# Minibinder mutations against an Hsp90 ATPase activator homologue

The target is an Activator of Hsp90 ATPase homologue 1/2-like C-terminal domain-containing protein from Actinomycetes.

Target sequence: MEPDTILEVERQFDVPRSVLFRAFTEPKALAQWFAPDGWHVVPESVELDPKLGGRLRHTKTRDDDPSRIWVVDGLYTEVFYPDVLVTKQRISGIPGIDPAKPVELRVEFTRLGHGKTLLRIVQGPYTSEAAQDYSDGWESILNHLQEYLDATQSVSS

Starting binder: DDDDDDDDDDDDDDDDDDDSPESKARRLEKYISQAYKALINFIEWLLESAEESGGSGSVARALRELREFIRKVFRYLYRMILRLLQ

Structure prediction before any mutation:
């Protein structure tokens, strides 16, 4: 009876909710940022149909070892533009994650005013060991999201 | 005010006399999503108004709790509709 862990990460971004929502739902956008340090998204692998029951699939590979393949395959269980996205996912190719045990990824975009958004990521369940590794991964993924936004949004900062 | 446009504009397909459960579920999903958007936009407008008035934080706190309750109710509704689409 091992306790399940739900990881949670929050970060503020200086863009409206719609900008972040599109970064999560447009294949060309997602392909540019949605991998942790040391990995990259395979751009042609990204399939997103962001509607209730729609499919989501994308593949990442390691920068220094293309034989390491990380696949996420799932479906959207909530799509409430521009407020909430939820998917139920199976993850394969990551040690410590059993692809037969789906996880949920919940993404919330909360308006903070003044063109700013609080992004909240909730994902799991995981074993405690996997949750520790994934938390570090999410921090680097969100750093890449910030870099993507800096490169593509000409709004001032 | 920072919202965009995205479309939820209808269209289309329509009225084909399709009585399938999937078609009914998609129409219900569309209606429910429009209602959700309207409710969340109204709550956000009320939150901005409460903060501008400089009143007590208890009204803003209650409105944020209402927003979370709405998220929870609509999650349940979507899970029911998803079953019809499977």
């Amino acid at each position: 009876m091992e306790p399940d862990t739900i990881l949670e990460v929050e970060r503020q971004f200086d863009v409206p909710r719609s900008v972040l929502f599109r970064a999560f739902t447009e294949p060309k956008a997602l392909a540019q940022w949605f991998a942790p340090d040391g990995w990259h998204v395979v751009p042609e692998s990204v399939e997103l149909d962001p509607k209730l029951g729609g499919r989501l699939r994308h593949t990442k590979t390691r920068d220094d070892d293309p034989s390491r393949i990380w696949v996420v395959d799932g479906l959207y269980t909530e799509v409430f533009y521009p407020d909430v996205l939820v998917t139920k996912q199976r993850i394969s190719g990551i040690p410590g994650i059993d692809p037969a045990k789906p996880v949920e990824l919940r993404v919330e975009f909360t308006r903070l005013g003044h063109g700013k958004t609080l992004l909240r990521i909730v994902q799991g369940p995981y074993t405690s060991e996997a949750a520790q590794d994934y938390s570090d991964g999410w921090e680097s993924i969100l750093n890449h999201l910030q870099e993507y936004l800096d490169a593509t949004q000409s709004v001032s900062s | 005010d920072d919202d965009d446009d995205d479309d939820d504009d209808d269209d289309d397909d329509d009225d084909d006399d399709d009585d399938s459960p999937e078609s009914k579920a998609r129409r219900l999903e569309k209606y429910i999503s429009q209602a959700y958007k309207a409710l969340i936009n109204f709550i956000e407008w009320l939150l901005e108004s409460a903060e501008e008035s400089g009143g007590s934080g208890s009204v803003a706190r209650a409105l944020r709790e209402l927003r979370e309750f709405i998220r929870k109710v609509f999650r349940y509704l979507y899970r029911m509709i998803l079953r019809l689409l499977q």

Every structure and outcome here is a computed prediction, and no binding was measured.

## Helix 2 and the N-terminus

Q: What does Asn41→Trp, in binder helix 2, do to the starting design?

A: It ranks about the same, so the starting design remains the reference for the next trial. Asn41 only grazes target Arg17, and the much larger tryptophan finds no lasting contact.

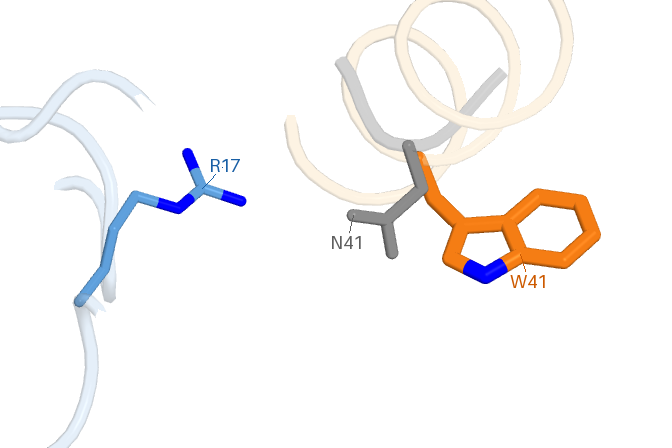
Asn41→Trp near target Arg17, with the old side chain gray, the new one orange and target residues blue. The close-ups each come from a single predicted structure, whose polar contacts are dashed; the text counts only contacts that most of the models share.

Q: How does Tyr36→Ile, in the same helix, fare?

A: It ranks far worse and is dropped. Tyr36 rests against target Phe80 and Asp83 and hydrogen-bonds to the latter. With isoleucine, the binder cannot be placed reliably, perhaps because this side chain offers neither a flat ring nor a polar group.

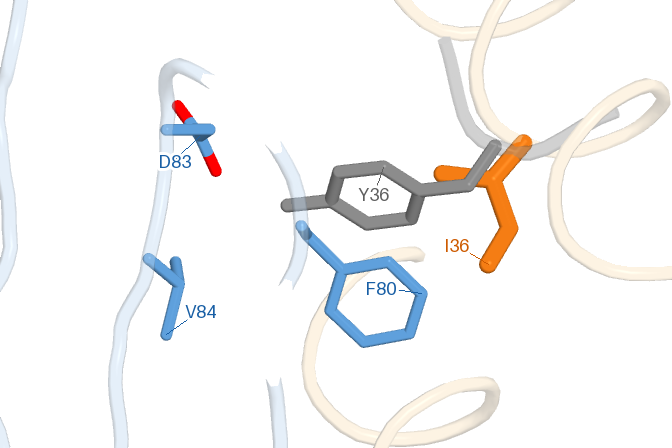
Tyr36→Ile, laid onto the reference pose, with target Phe80, Asp83 and Val84.

Q: What about Asp1→Met, at the binder's N-terminus?

A: The ranking is essentially unchanged, and the reference stays. Neither residue keeps any contact with the target.

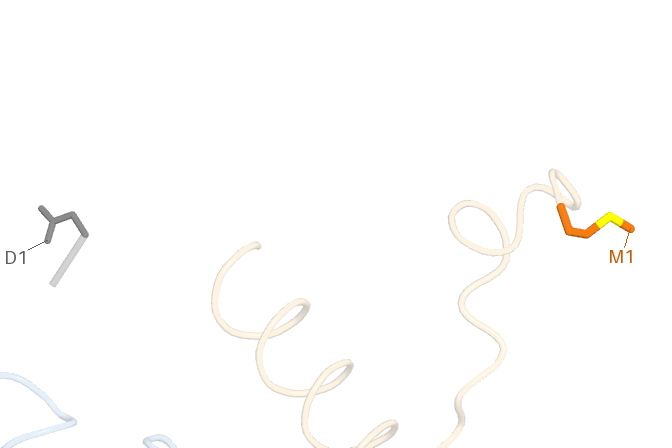
Asp1→Met, with the old binder laid onto the new pose and no target residue near enough to draw.

## Helix 3 beside target Leu52

Q: What follows from Tyr78→Arg, in binder helix 3?

A: The design ranks far worse, so tyrosine stays. Its ring lies against target Leu52, Glu78 and Phe80, whereas the arginine variant has no dependable docking position. A possible charge pair with target Glu78 seems a poor substitute for that broad aromatic surface.

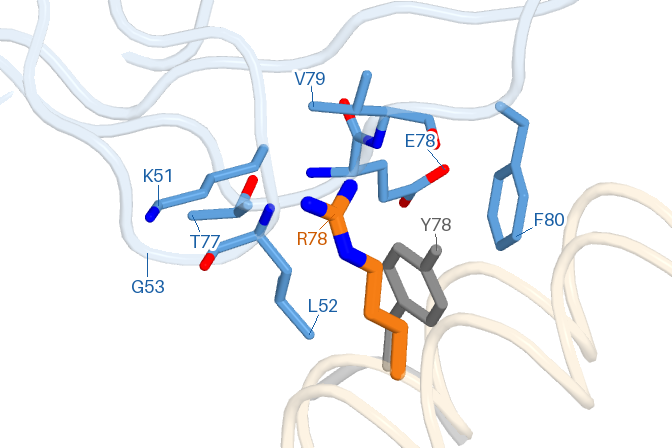
Tyr78→Arg, laid onto the reference pose, with target residues including Leu52, Glu78 and Phe80.

Q: And Leu82→Met, one turn further along?

A: This ranks worse and is set aside. Leu82 nestles against target Leu52 and Thr77, and with methionine the binder's placement becomes uncertain. Both residues are hydrophobic, so the slimmer, more flexible chain may simply fill this spot less firmly.

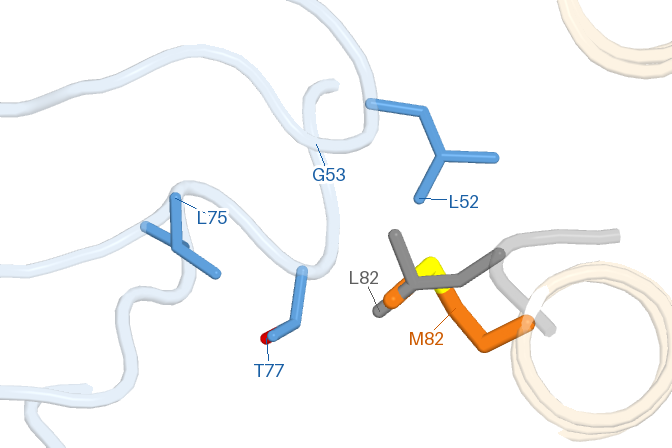
Leu82→Met with target Leu52, Gly53, Leu75 and Thr77.

## The edge at target Arg111

Q: What happens with Glu44→Tyr, in binder helix 2?

A: It ranks far better and becomes the reference. Glu44 lay against target Arg111 without forming a salt bridge. Tyrosine touches both Arg17 and Arg111 on the target and hydrogen-bonds to the Arg111 backbone. Aromatic rings pair well with arginine, which may explain the gain even though binder Glu29 loses its hydrogen bond to the target Leu52 backbone.

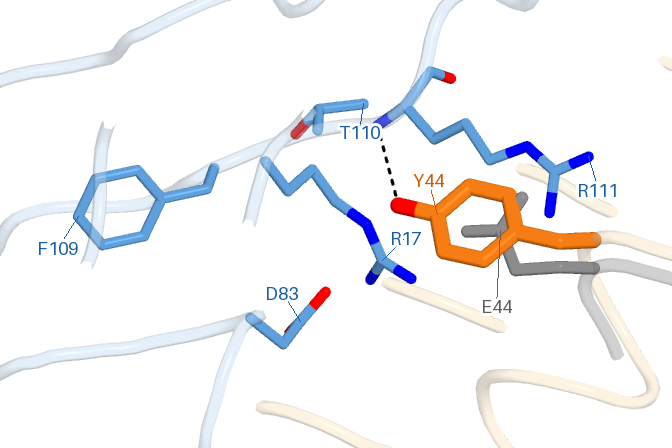
Glu44→Tyr with target residues including Arg17, Asp83 and Arg111.

## Charged side chains along both helices

Q: How does the design respond to Arg79→Ile, in binder helix 3?

A: It ranks far worse, and arginine is retained. Arg79 forms a salt bridge with target Glu104. Isoleucine cannot supply that charge, a likely reason why no convincing complex emerges.

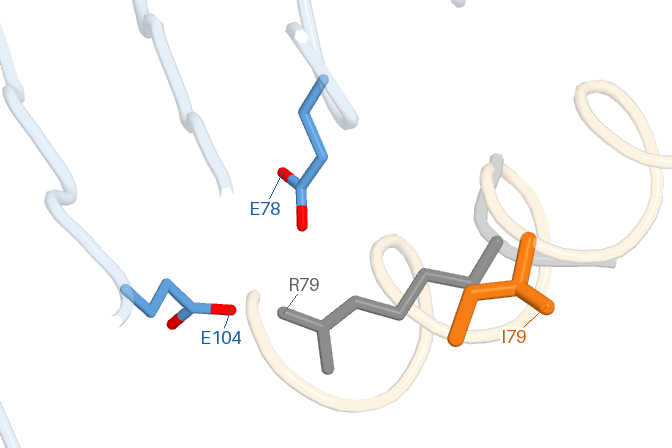
Arg79→Ile with target Glu78 and Glu104.

Q: Where does Glu29→Ala, in binder helix 2, land?

A: It ranks far worse and goes no further. Glu29 leans on target Leu52, and the alanine variant docks only tentatively. The side chain's reach may matter here, since even glutamate has carbon atoms that can cover a leucine.

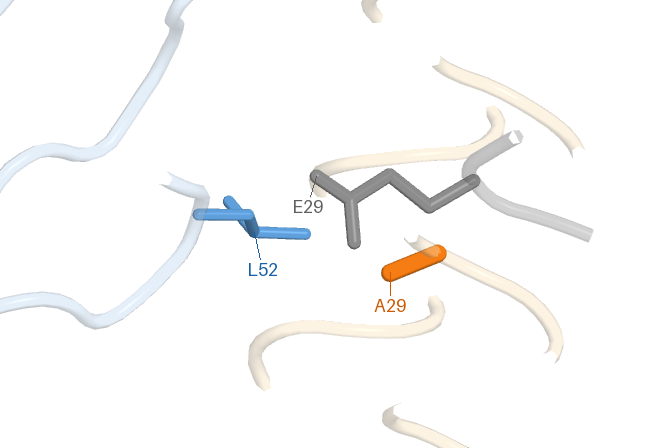
Glu29→Ala with target Leu52.

Q: What comes of Arg26→Tyr, a turn earlier?

A: This too ranks far worse, leaving the reference intact. Arg26 hydrogen-bonds to the target Leu52 backbone while sitting near the like charge of target Lys51. Tyrosine removes that repulsion, yet the binder's position becomes doubtful, suggesting that the hydrogen bond counts for more.

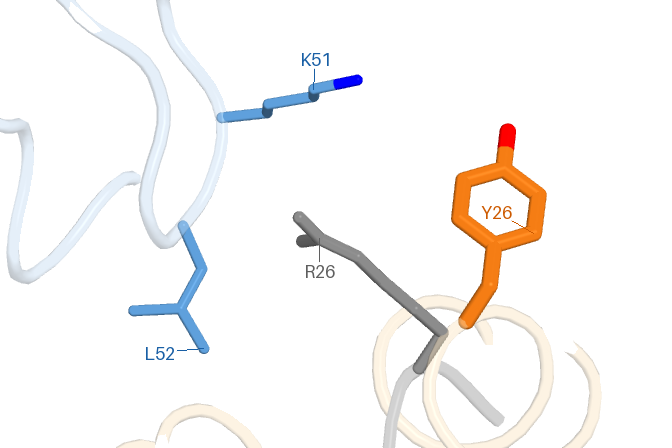
Arg26→Tyr with target Lys51 and Leu52.

Q: What is the effect of Arg75→Asp, in binder helix 3?

A: The variant ranks far worse and is discarded. Arg75 lies along target Glu78 and forms salt bridges with it and with target Glu104, despite target Arg106 nearby. Aspartate yields no trustworthy arrangement, plausibly because it is short and brings a negative charge to two glutamates.

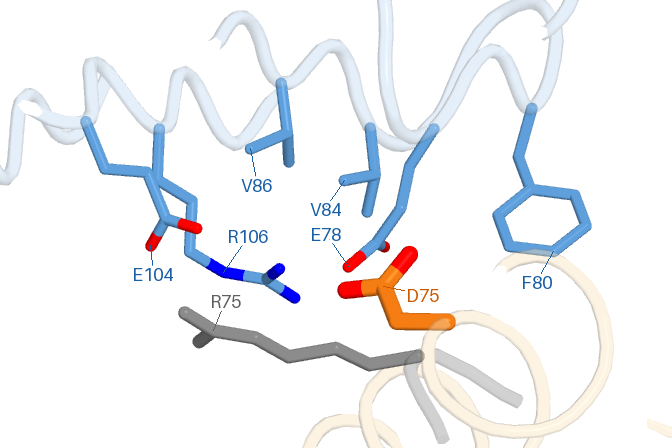
Arg75→Asp, laid onto the reference pose, with target residues including Glu78, Glu104 and Arg106.

Q: How about Arg71→Ala, also in helix 3?

A: Alanine ranks far worse, so Arg71 remains. On the target, this arginine forms salt bridges with Asp83 and Glu108, touches Val84 and Glu108, and hydrogen-bonds to Thr110. A methyl group cannot reproduce that network, which probably explains why the modelled complex becomes unreliable.

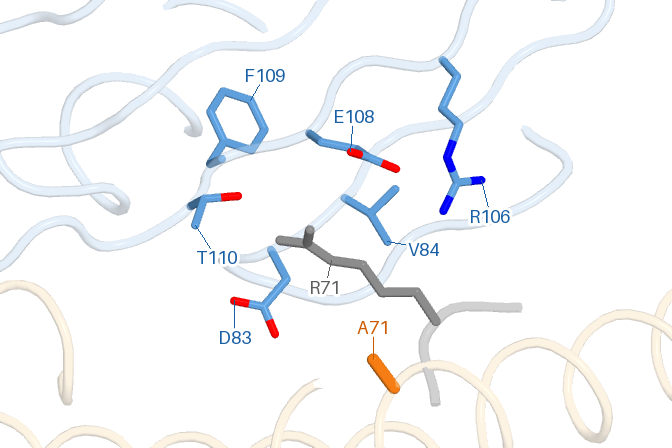
Arg71→Ala with target residues including Asp83, Val84, Glu108 and Thr110.

## Around target Leu52, Glu78 and Phe80

Q: What does the pair Tyr36→His/Leu82→Phe, in binder helices 2 and 3, do?

A: It ranks better, and both mutations enter the reference. Like tyrosine, His36 touches target Phe80 and Asp83 and hydrogen-bonds to Asp83. Phe82 keeps the contact with target Leu52 and exchanges target Thr77 for Gly53, where the lack of a side chain may leave room for a ring.

Elsewhere, binder Glu29 regains its hydrogen bond to the target Leu52 backbone and binder Ile40 touches target Asp83 again, while binder Arg79 loses its salt bridge to target Glu104. Neither mutation is tried alone, so the credit cannot be divided.

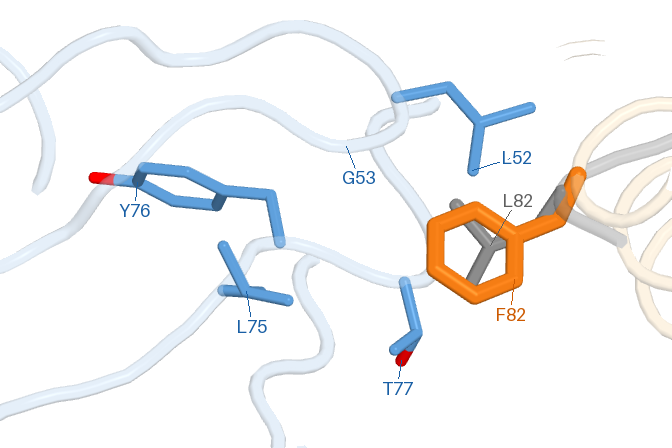
Leu82→Phe with target Leu52, Gly53, Leu75, Tyr76 and Thr77.

Q: How does Arg75→Asn, in binder helix 3, compare?

A: It ranks far worse and is not kept. In this reference Arg75 still lies along target Glu78 and pairs with its charge. Neutral asparagine leaves the docking unresolved, as aspartate did, so the loss of length or positive charge may be enough to explain both results.

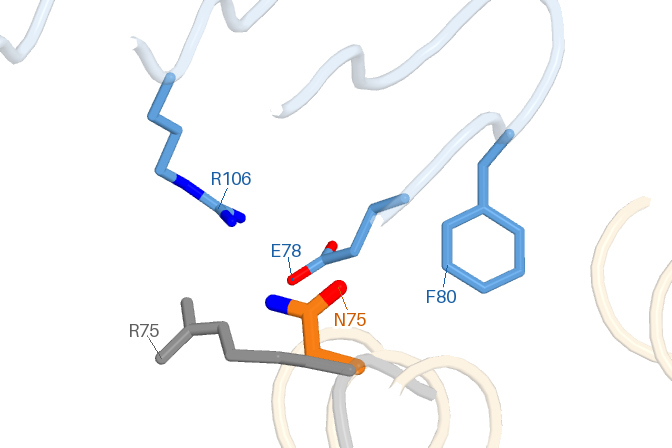
Arg75→Asn, laid onto the reference pose, with target Glu78, Phe80 and Arg106.

Q: What does Ile40→Met, in binder helix 2, change?

A: The design ranks better and takes over as the reference. Ile40 touched target Asp83, whereas methionine meets target Phe80, a more natural partner for a nonpolar chain.

The whole binder also shifts. Its Lys37 reaches target Phe80, its Phe82 reaches target Leu75, and its Arg79 recovers the salt bridge to target Glu104. In exchange, binder Arg26 stops resting on target Lys51, and binder Glu29 and His36 lose their hydrogen bonds to target Leu52 and Asp83, respectively. The gain may reflect this reseating as much as the methionine contact.

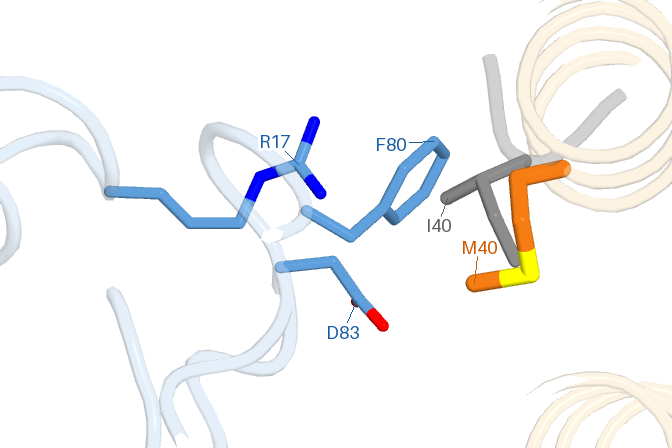
Ile40→Met with target Arg17, Phe80 and Asp83.

## The acidic stretch and helix 3

Q: What results from Asp17→Gly, in a loop of the binder's aspartate run?

A: It ranks about level with the reference and is not adopted. Neither aspartate nor glycine makes a persistent contact with the target.

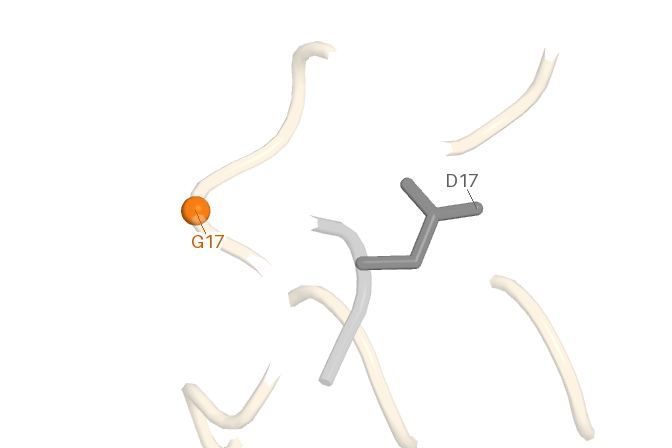
Asp17→Gly, with the old binder laid onto the new pose and no target residue near enough to draw.

Q: And Tyr78→Ala, in binder helix 3?

A: It ranks far worse, and the reference holds. Binder Tyr78 now rests only against target Glu78, yet with alanine the complex is poorly defined. Together with the arginine result, this suggests a need for the ring, though one remaining contact hardly explains so large a drop.

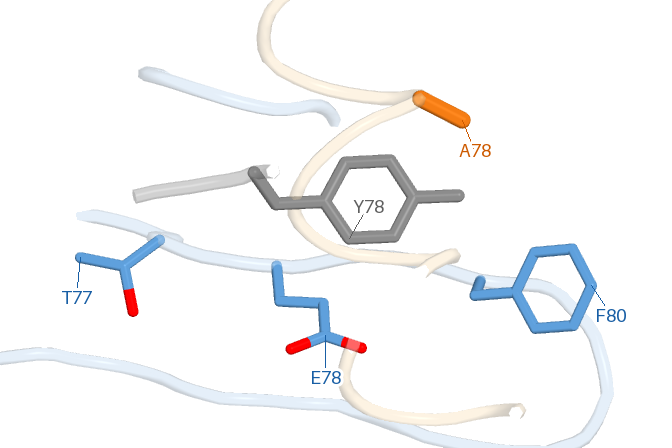
Tyr78→Ala, laid onto the reference pose, with target Thr77, Glu78 and Phe80.

## What the target wants

The best design carries Tyr36→His/Ile40→Met/Glu44→Tyr/Leu82→Phe. It ranks far better than the start, and its interface is predicted with confidence.

Final binder: DDDDDDDDDDDDDDDDDDDSPESKARRLEKYISQAHKALMNFIYWLLESAEESGGSGSVARALRELREFIRKVFRYLYRMIFRLLQ

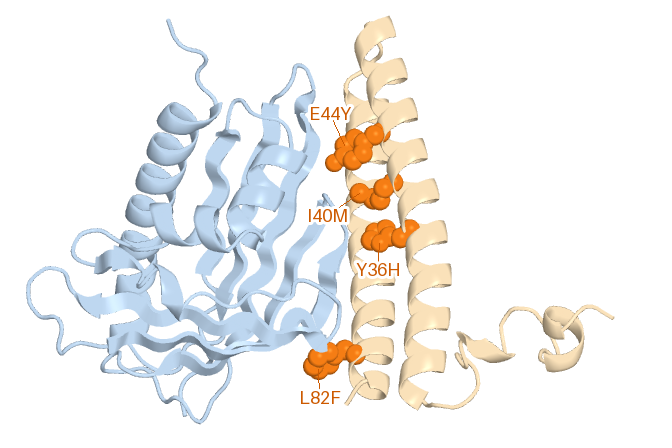
The final complex, with the target pale blue, the binder pale orange and the mutated side chains as orange spheres.

The predictions favor nonpolar cover for two target residues. Leu52 is surrounded by binder Ile81, Phe82, Leu85 and the stalk of Glu29, with binder Arg26 hydrogen-bonding to its backbone. Phe80 is met by binder His36, Lys37 and Met40. Position 36 appears to need a polar ring, and position 82 suits leucine or, alongside His36, phenylalanine.

They also favor tyrosine at binder position 78, against target Glu78, and at 44, against target Arg111, which forms a salt bridge with binder Glu48.

Across the target's acidic strands, the predictions favor long, positive side chains: binder Arg71 for Asp83 and Glu108, and binder Arg79 for Glu104. Binder Arg75 belongs with them, although its final contacts show only a like-charge neighbor, target Arg106, and both replacements were tried before the binder shifted.

The changes to avoid, by these predictions, are shortening or neutralizing those arginines, removing the ring at 36 or 78, trimming Glu29, and placing tyrosine at 26 or methionine at 82. The mutations tried at binder positions 1, 17 and 41 make little predicted difference.